# Side-chain replacements in a nanobody against a DUF2147 protein

How can one binder cover a greasy surface while accommodating the charges beside it? This site, on a DUF2147 domain-containing protein from Alphaproteobacteria, combines loops rich in methionine and phenylalanine with strands bearing acidic and basic side chains. Burying the first kind is generally favorable, whereas burying a charge usually calls for a polar partner. All structures and changes in binding described here are computed, not measured.

Target sequence: MGRVSKGIAFAVLAIGVATPAVAGDPTGNYQRKNGDKVHVWVAEDKLYCRITEGKKKDFEMCHGMSPQGEAWFGKKMKHPGMPGFMTFNGTVTHDAKSIKIKGCAMGKSMCDSEVWTKLD

Starting nanobody: QVQLVETGGGLVQPGGSLRLSCTASGFTFSKHVMTWYRQAPGKQRELVAVINSAGSETNYTDSVRGRFTISRDNTKNMVYLQMNSLKPEDTAVYYCNVLFSESWGQGTQVTVSS

Here is the predicted structure of the unmutated complex.
Amino acid sequence: MGRVSKGIAFAVLAIGVATPAVAGDPTGNYQRKNGDKVHVWVAEDKLYCRITEGKKKDFEMCHGMSPQGEAWFGKKMKHPGMPGFMTFNGTVTHDAKSIKIKGCAMGKSMCDSEVWTKLD
Amino acid sequence: QVQLVETGGGLVQPGGSLRLSCTASGFTFSKHVMTWYRQAPGKQRELVAVINSAGSETNYTDSVRGRFTISRDNTKNMVYLQMNSLKPEDTAVYYCNVLFSESWGQGTQVTVSS
Repeated sequence: MGRVSKGIAFAVLAIGVATPAVAGDPTGNYQRKNGDKVHVWVAEDKLYCRITEGKKKDFEMCHGMSPQGEAWFGKKMKHPGMPGFMTFNGTVTHDAKSIKIKGCAMGKSMCDSEVWTKLD
Repeated sequence: QVQLVETGGGLVQPGGSLRLSCTASGFTFSKHVMTWYRQAPGKQRELVAVINSAGSETNYTDSVRGRFTISRDNTKNMVYLQMNSLKPEDTAVYYCNVLFSESWGQGTQVTVSS
């Protein structure tokens, strides 16, 4: 004697693990405001970029930038508008439509930036 | 198209002064960092001075700090370099530019010699 009926159904609430949005892969082709085309790619967790069409074709602007959070960081980066020995510390950020390159020379407040529009 | 015209160079004795001017056009001048570079014969072009877009902050390479002063007038699209206590090693062609520009002016020659 002694039935204990426990009619409590456990609703297993499936807690969906929202996959955090991965910072988008910046790989692709971009256009600078001057009309140059730039190819951007990631290899071995490093970011690279090179001018593929334009006056300075094959100029490598990004050569092994390291990820830092949602951005990419590189020391001693080069820009085709700067003298050949001159370098800068650069940061690359991007969204779905563009890449922004920020560089600073001779101090933290001497910064400028350039935006490349994604072509594909 | 970006155009940069440097003026004010000349021959001066050691210890003397010169004021260089740069007129800029073809871009929104007040939104850009401006720089002075120089190139001595047989040497690579080097950065001399930099000024932020508002003109509120400046910096200089060590060899000119305390002797040169960069300034700008955003209403006239001009950047200046006041050069005091000039030395023979300041002899060079001086160029102005934006930080990320691929266009160059002709420059202005500064010669410091007795």

Numbering is sequential along each chain and follows no antibody scheme. Initially, the binder's CDR3 lies against the target's strands and the loop around Met82, CDR1 and CDR2 meet the region from Met106 to Asp112, and framework residues touch the target's Pro83, Phe85 and Met86. Each step alters the binder and is compared with the best design so far.

Step 1. With p.Thr58Ile in CDR2 and p.Glu102Ala in CDR3, predicted affinity is lower. Position 58 only grazes the target's Met110 either way. Ala102 gains a backbone hydrogen bond to the target's Asn34, but gives up glutamate's salt bridge to Arg32 and its packing against Pro80 and Gly81. The lost charge pair is a plausible cause, though the replacements are not separated. The starting design stays.

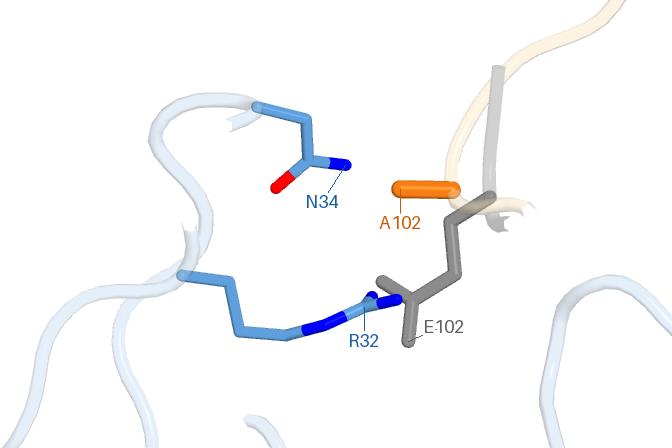
Binder p.Glu102Ala near target Arg32 and Asn34, with the old binder laid onto the new pose, the old side chain gray, the new one orange and target residues blue. Throughout, dashed lines are the polar contacts of just the one model drawn; a bond that most other predictions lack is treated as absent in the text.

Step 2. Combining p.Thr58Trp in CDR2 with p.Ser101Gly in CDR3 gives a better predicted binder. Trp58 still only brushes the target's Met110, and Gly101 its Gly81. The neighboring binder residue Glu102 now reaches the target's His79, although it also approaches the like-charged Glu114. Glycine's flexibility may let the loop settle differently, but neither replacement can be credited alone. Both are carried forward.

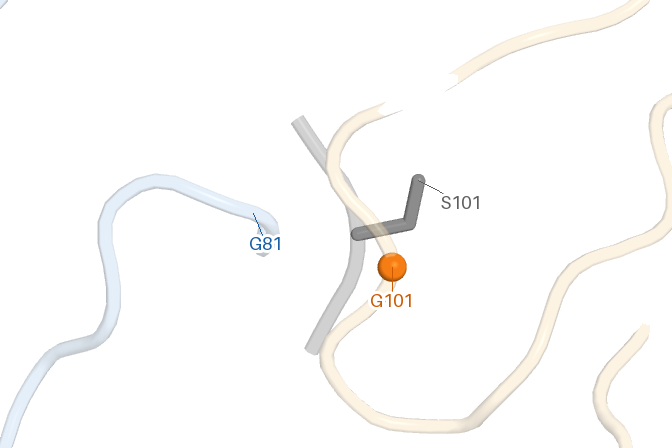
Binder p.Ser101Gly beside target Gly81.

Step 3. After p.Phe100Gln in CDR3, computed binding goes down sharply. Phe100 rests among the target's His79, Met82, Phe88, Gly103 and Asp112; with glutamine, the binder cannot be placed reliably. A flexible polar amide is probably a poor substitute for a broad ring in this largely nonpolar hollow. Phe100 stays.

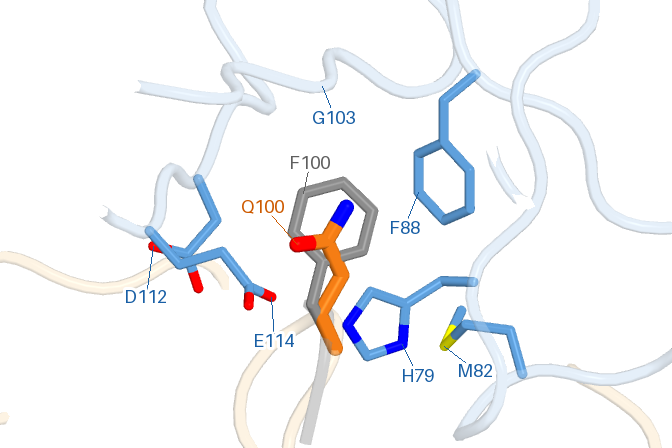
Binder p.Phe100Gln with target His79, Met82, Phe88 and Asp112.

Step 4. The CDR3 replacement p.Val98Tyr is superior by the score. Neither valine nor tyrosine makes a persistent contact with the target, so direct contacts do not explain the result. The binder's Phe100 newly touches the target's Ser113, which suggests an indirect effect on how the loop sits. Tyr98 is carried forward.

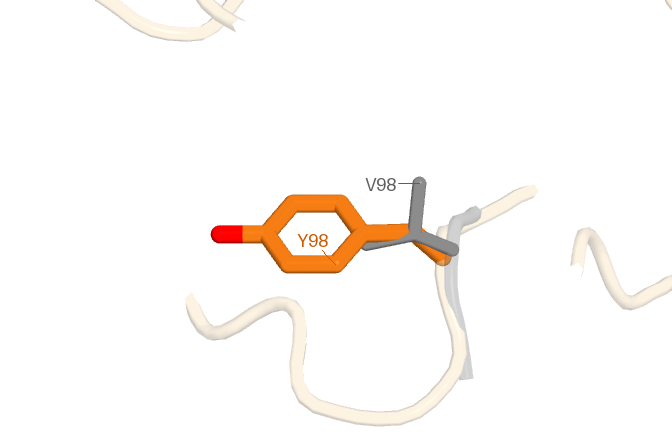
Binder p.Val98Tyr, with no target residue close enough to draw.

Step 5. For p.Val33Pro in CDR1 together with p.Glu57Ala in CDR2, predicted affinity is higher. Proline keeps valine's packing against the target's Met110, Cys111 and Asp112, but loses the backbone hydrogen bond to Asp112. Ala57 gives up a hydrogen bond to the target's Ser109 and packing on Met110. In exchange, the binder's Asn52 meets Met110, and its Phe100 backbone bonds to Asp112. Proline may stiffen CDR1 usefully, though its share is unknown. Both replacements are kept.

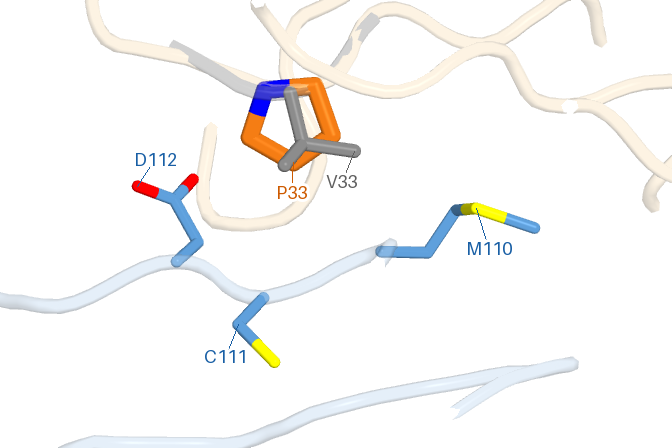
Binder p.Val33Pro against target Met110, Cys111 and Asp112.

Step 6. Introducing p.Asn59Arg in CDR2 and p.Gly101Arg in CDR3 makes a much poorer predicted binder. Arg59 still lies against the target's Met106 but lacks asparagine's hydrogen bond to that backbone, and Arg101 finds no lasting partner. The binder's Leu47 also leaves Met106, and its Leu99 leaves the target's Ala105. Long, charged side chains may disturb this close fit. Neither is kept.

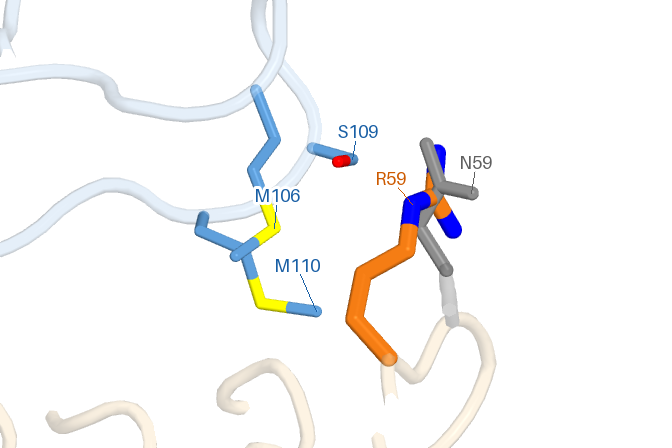
Binder p.Asn59Arg near target Met106, Ser109 and Met110.

Step 7. The CDR3 pair p.Tyr98Asn and p.Leu99Trp is far inferior by the score. Position 98 remains marginal to the interface. Trp99 retains leucine's contacts with the target's Met82, Ala105 and Asp112 and adds Met110, yet the binder's Leu47 and Asn59 lose packing and a hydrogen bond, respectively, at the target's Met106. The large indole may prop the surfaces apart, and removing Tyr98 may also matter. The pair is discarded.

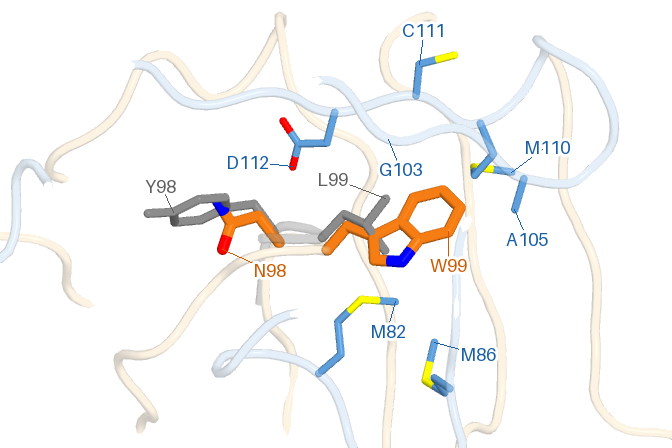
Binder p.Leu99Trp and p.Tyr98Asn with target Met82, Ala105, Met110 and Asp112.

Step 8. When p.Gly101Ser and p.Glu102Trp are made in CDR3, computed binding goes down steeply. Ser101 has no stable contact. Trp102 lies against the target's Arg32, Asn34 and Pro80, but cannot form glutamate's salt bridge. Removing the acid should ease repulsion from the target's Asp36 and Glu114, yet any such relief is apparently outweighed by the combined changes. Gly101 and Glu102 remain.

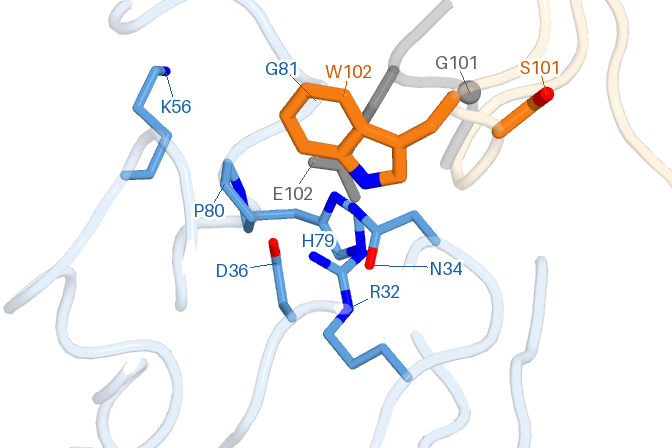
Binder p.Glu102Trp and p.Gly101Ser near target Arg32, Asn34, Asp36 and Pro80.

Step 9. With p.Phe100Lys and p.Gly101His, predicted affinity is much lower. No trustworthy pose emerges, so new contacts cannot be assigned. Lysine might seem a natural partner for the target's Asp112, but it removes the ring from Met82 and Phe88. That loss is a likely cause given step 3, although His101 may contribute. Neither is adopted.

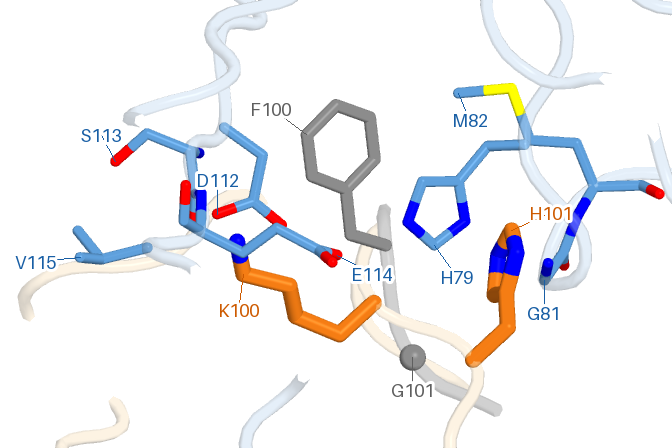
Binder p.Phe100Lys and p.Gly101His near target His79, Gly81, Met82 and Asp112, with the variant laid onto the earlier design's pose.

Step 10. The variant carrying p.Pro33Gly and p.Gly101Glu is a far poorer predicted binder. Glycine forfeits proline's packing against the target's Met110, Cys111 and Asp112, and the binder's His32 and Asn52 lose packing too. Glu101 merely skims the target's Gly81. An emptier, more flexible CDR1 could explain this, but the added acid is not tested separately. The best design so far is unchanged.

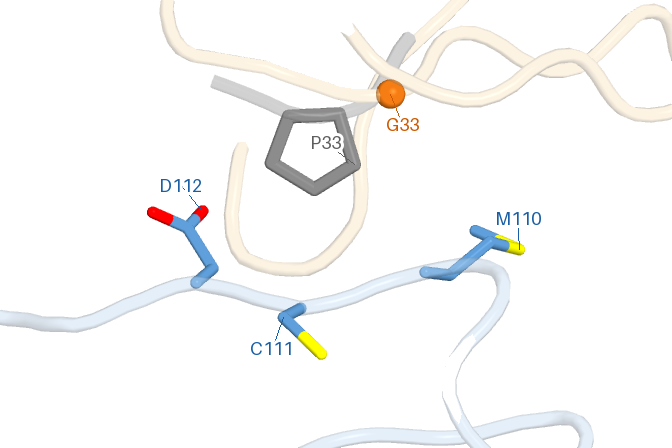
Binder p.Pro33Gly beside target Met110, Cys111 and Asp112.

Step 11. Pairing p.Asn52Leu in CDR2 with p.Tyr98Phe sends computed binding down markedly. Although leucine looks suited to methionine, Leu52 loses asparagine's contact with the target's Met110 and only grazes Ser109. Phe98, lacking tyrosine's hydroxyl, stays peripheral. The pose shifts, and the binder's Pro33 comes away from the target's Met110 and Cys111. Which replacement drives the movement is unclear, and both are dropped.

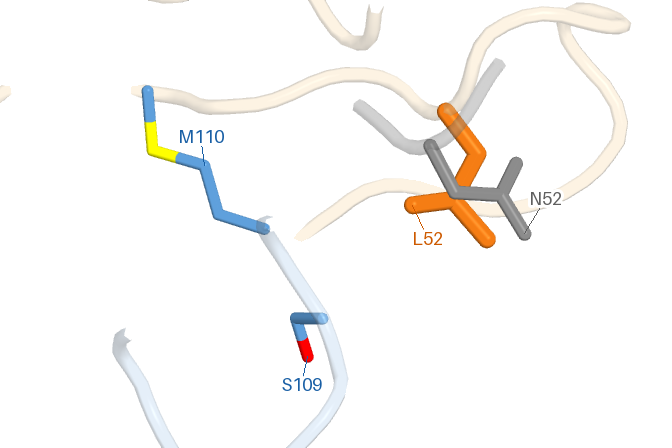
Binder p.Asn52Leu near target Ser109 and Met110.

Step 12. On its own, p.His32Glu in CDR1 is inferior by the score. Histidine packs against the target's Asp112 and hydrogen bonds to it. Glutamate loses both interactions and sets one negative charge beside another, while the binder's Pro33 slips off the target's Met110. This aspartate appears to prefer a hydrogen-bond donor as its neighbor. His32 stays.

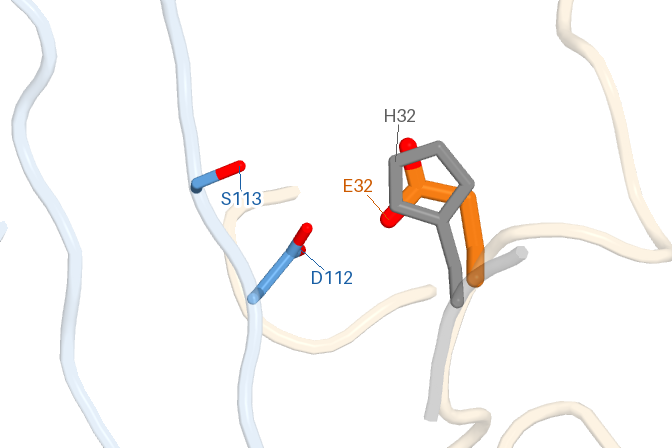
Binder p.His32Glu beside target Asp112 and Ser113.

Step 13. Predicted affinity is far lower with p.His32Asn and p.Phe100Leu. Both original residues engage the target's Asp112, and without them the binding pose is uncertain. Asparagine can still donate hydrogen bonds and leucine is still hydrophobic, so reach and shape may matter beyond chemical class. Their separate costs are unknown, and neither is retained.

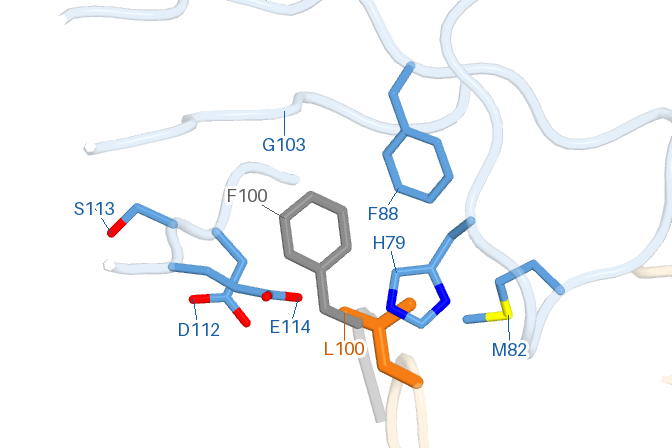
Binder p.Phe100Leu with target His79, Met82, Phe88 and Asp112.

Step 14. Making p.Val50Leu in CDR2 and p.Leu99Ile in CDR3 yields a poorer predicted binder. Leu50 touches the target's Met106 and Met110 just as valine does, while Ile99 trades the target's Ala105 for Met110. The binder's Asn59 loses its hydrogen bond to Met106, and its Phe100 leaves the target's Gly103. Even modest changes in size and branching seem to unsettle this packing. Val50 and Leu99 remain.

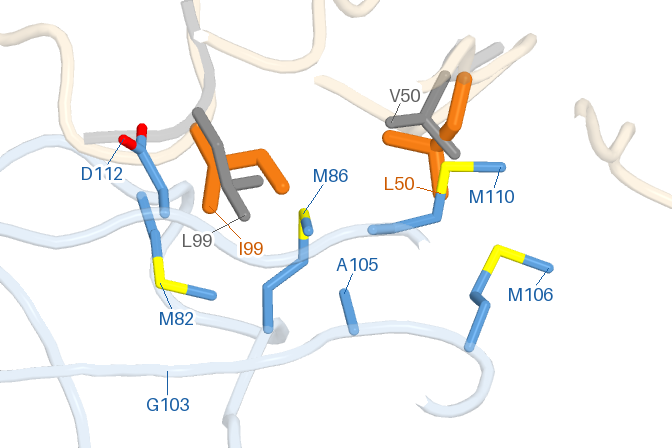
Binder p.Leu99Ile and p.Val50Leu with target Met82, Ala105, Met106 and Met110.

Step 15. Together, p.Leu99Val and p.Glu102Ala are greatly inferior by the score. The shorter Val99 gains a backbone hydrogen bond to the target's Asp112 but no longer reaches Met82, which the binder's Phe100 also leaves. Ala102 again lacks the salt bridge to the target's Arg32. Losing hydrophobic cover and a charge pair at once probably outweighs the new bond. Both are set aside.

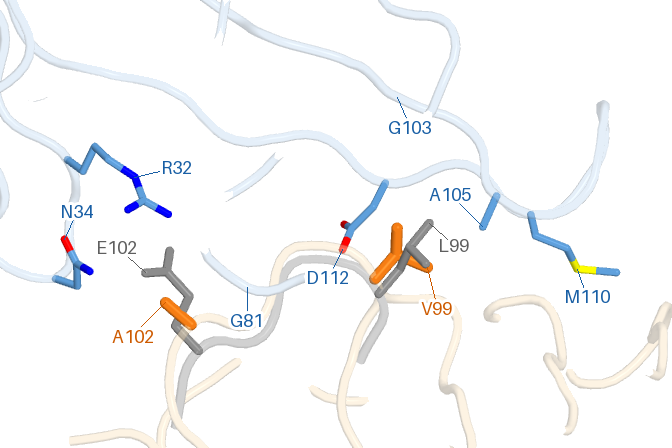
Binder p.Leu99Val and p.Glu102Ala near target Arg32, Gly81, Ala105 and Asp112.

Step 16. With p.Ala57Val and p.Leu99Lys, computed binding goes down by a wide margin. The model offers no dependable pose. Ala57 is peripheral, whereas Leu99 lies against the target's Met82 and Ala105 as well as Asp112. Burying lysine's charge there is the likelier difficulty, despite the nearby acid, but this remains an inference. Neither replacement is kept.

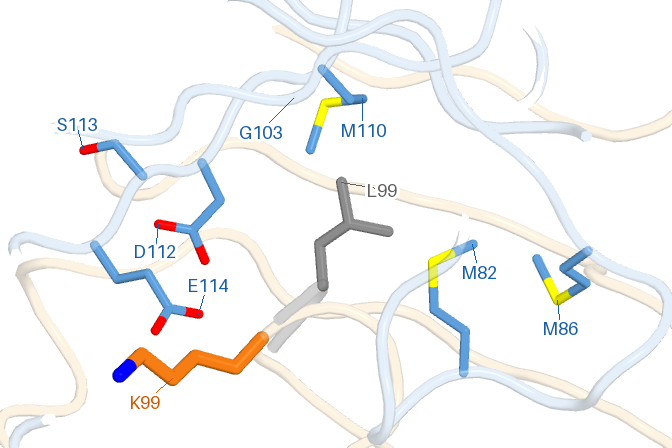
Binder p.Leu99Lys near target Met82, Met110 and Asp112.

Step 17. The single replacement p.Pro33Arg gives lower predicted affinity. Arginine preserves packing against the target's Met110, Cys111 and Asp112 and adds hydrogen bonds to the backbone of Ala105 and Met110. However, the binder's Asn52, Leu99 and Phe100 lose contact with the target's Met110, Ala105 and Gly103, respectively. The new bonds may not repay this rearrangement and the loss of proline's rigidity. Pro33 stays.

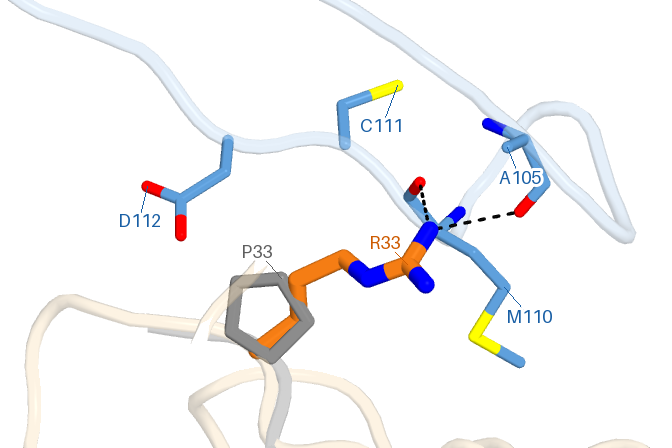
Binder p.Pro33Arg with target Ala105, Met110, Cys111 and Asp112.

Step 18. Restoring the starting residues through p.Trp58Thr and p.Tyr98Val produces a poorer predicted binder. Both positions remain at the fringe, near the target's Met110 and Asp112 respectively, while the binder's His32 loses its packing against Asp112. The contacts explain little. The direction agrees with step 4 but does not establish a separate benefit for Trp58. Both aromatic residues are retained.

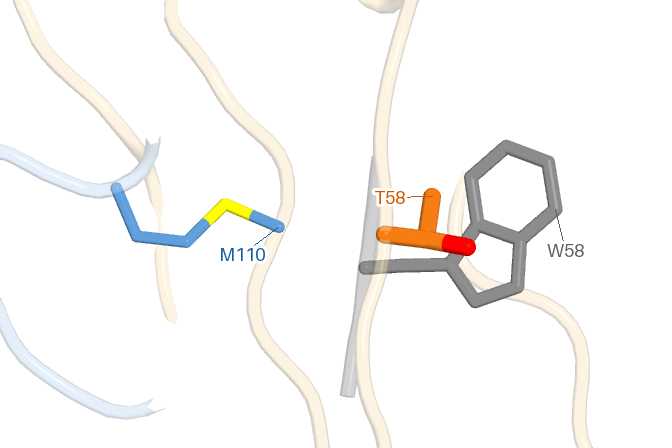
Binder p.Trp58Thr near target Met110.

Step 19. With p.Phe100Ile alone, computed binding goes down. Isoleucine touches the target's His79, Asp112 and Glu114, but loses Met82, Phe88, Gly103 and Ser113, along with the backbone hydrogen bond to Asp112. It preserves a defined pose where glutamine does not, yet seems too compact to fill the space the ring occupies. Phe100 is kept.

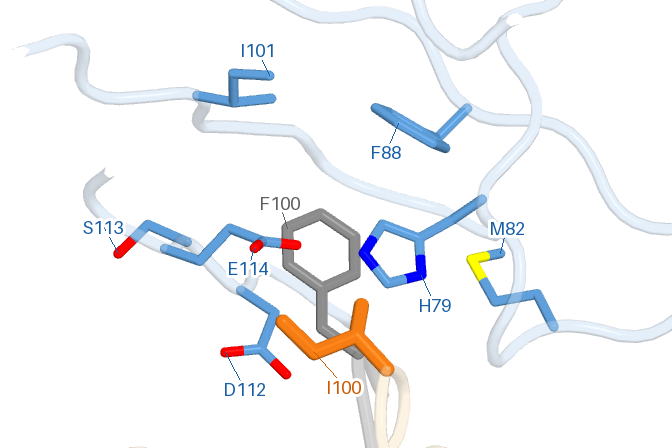
Binder p.Phe100Ile with target His79, Met82, Phe88, Asp112 and Glu114.

The best design overall is the one from step 5, carrying p.Val33Pro, p.Glu57Ala, p.Thr58Trp, p.Val98Tyr and p.Ser101Gly. It is a far better predicted binder than the start, and its interface is modelled with confidence.

Final nanobody: QVQLVETGGGLVQPGGSLRLSCTASGFTFSKHPMTWYRQAPGKQRELVAVINSAGSAWNYTDSVRGRFTISRDNTKNMVYLQMNSLKPEDTAVYYCNYLFGESWGQGTQVTVSS

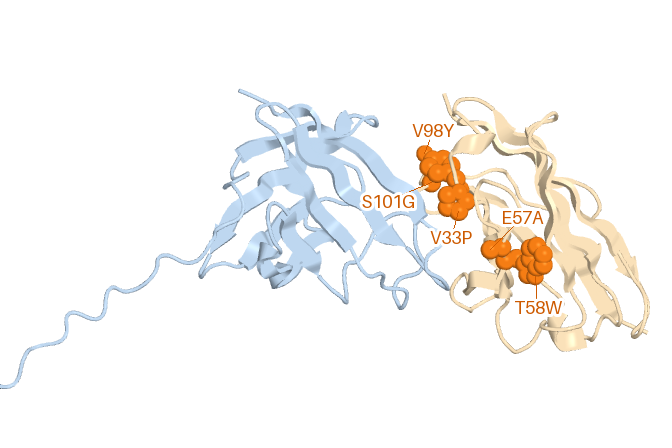
The final complex, with the target pale blue, the binder pale orange and side chains that differ from the start shown as orange spheres.

For this target, the predictions favor a hydrophobic center with well-placed polar partners around it. The clearest preference is for the binder's Phe100, whose ring lies against the target's His79, Met82 and Phe88. Beside it, they favor leucine at binder position 99 and an acid at 102 to pair with the target's Arg32, although those positions were only changed in combinations. In CDR1, His32 supplies a hydrogen bond to the target's Asp112, and compact Pro33 covers Met110 and Cys111.

The binder's Leu47, Val50 and Asn52 complete the packing around the target's Met106 and Met110, with Asn59 bonding to the Met106 backbone and framework Tyr37 resting on Pro83. Away from close contact, Tyr98 is favored over valine, while Ala57, Trp58 and Gly101 have support only as members of pairs.

The predictions argue against removing the ring at binder position 100 or placing an acid at 32. More tentatively, they disfavor charge or altered shape at 99, side chains at 101, and loss of the salt bridge at 102. They also discourage adding a hydrogen bond or a larger side chain at the expense of the packing already in place.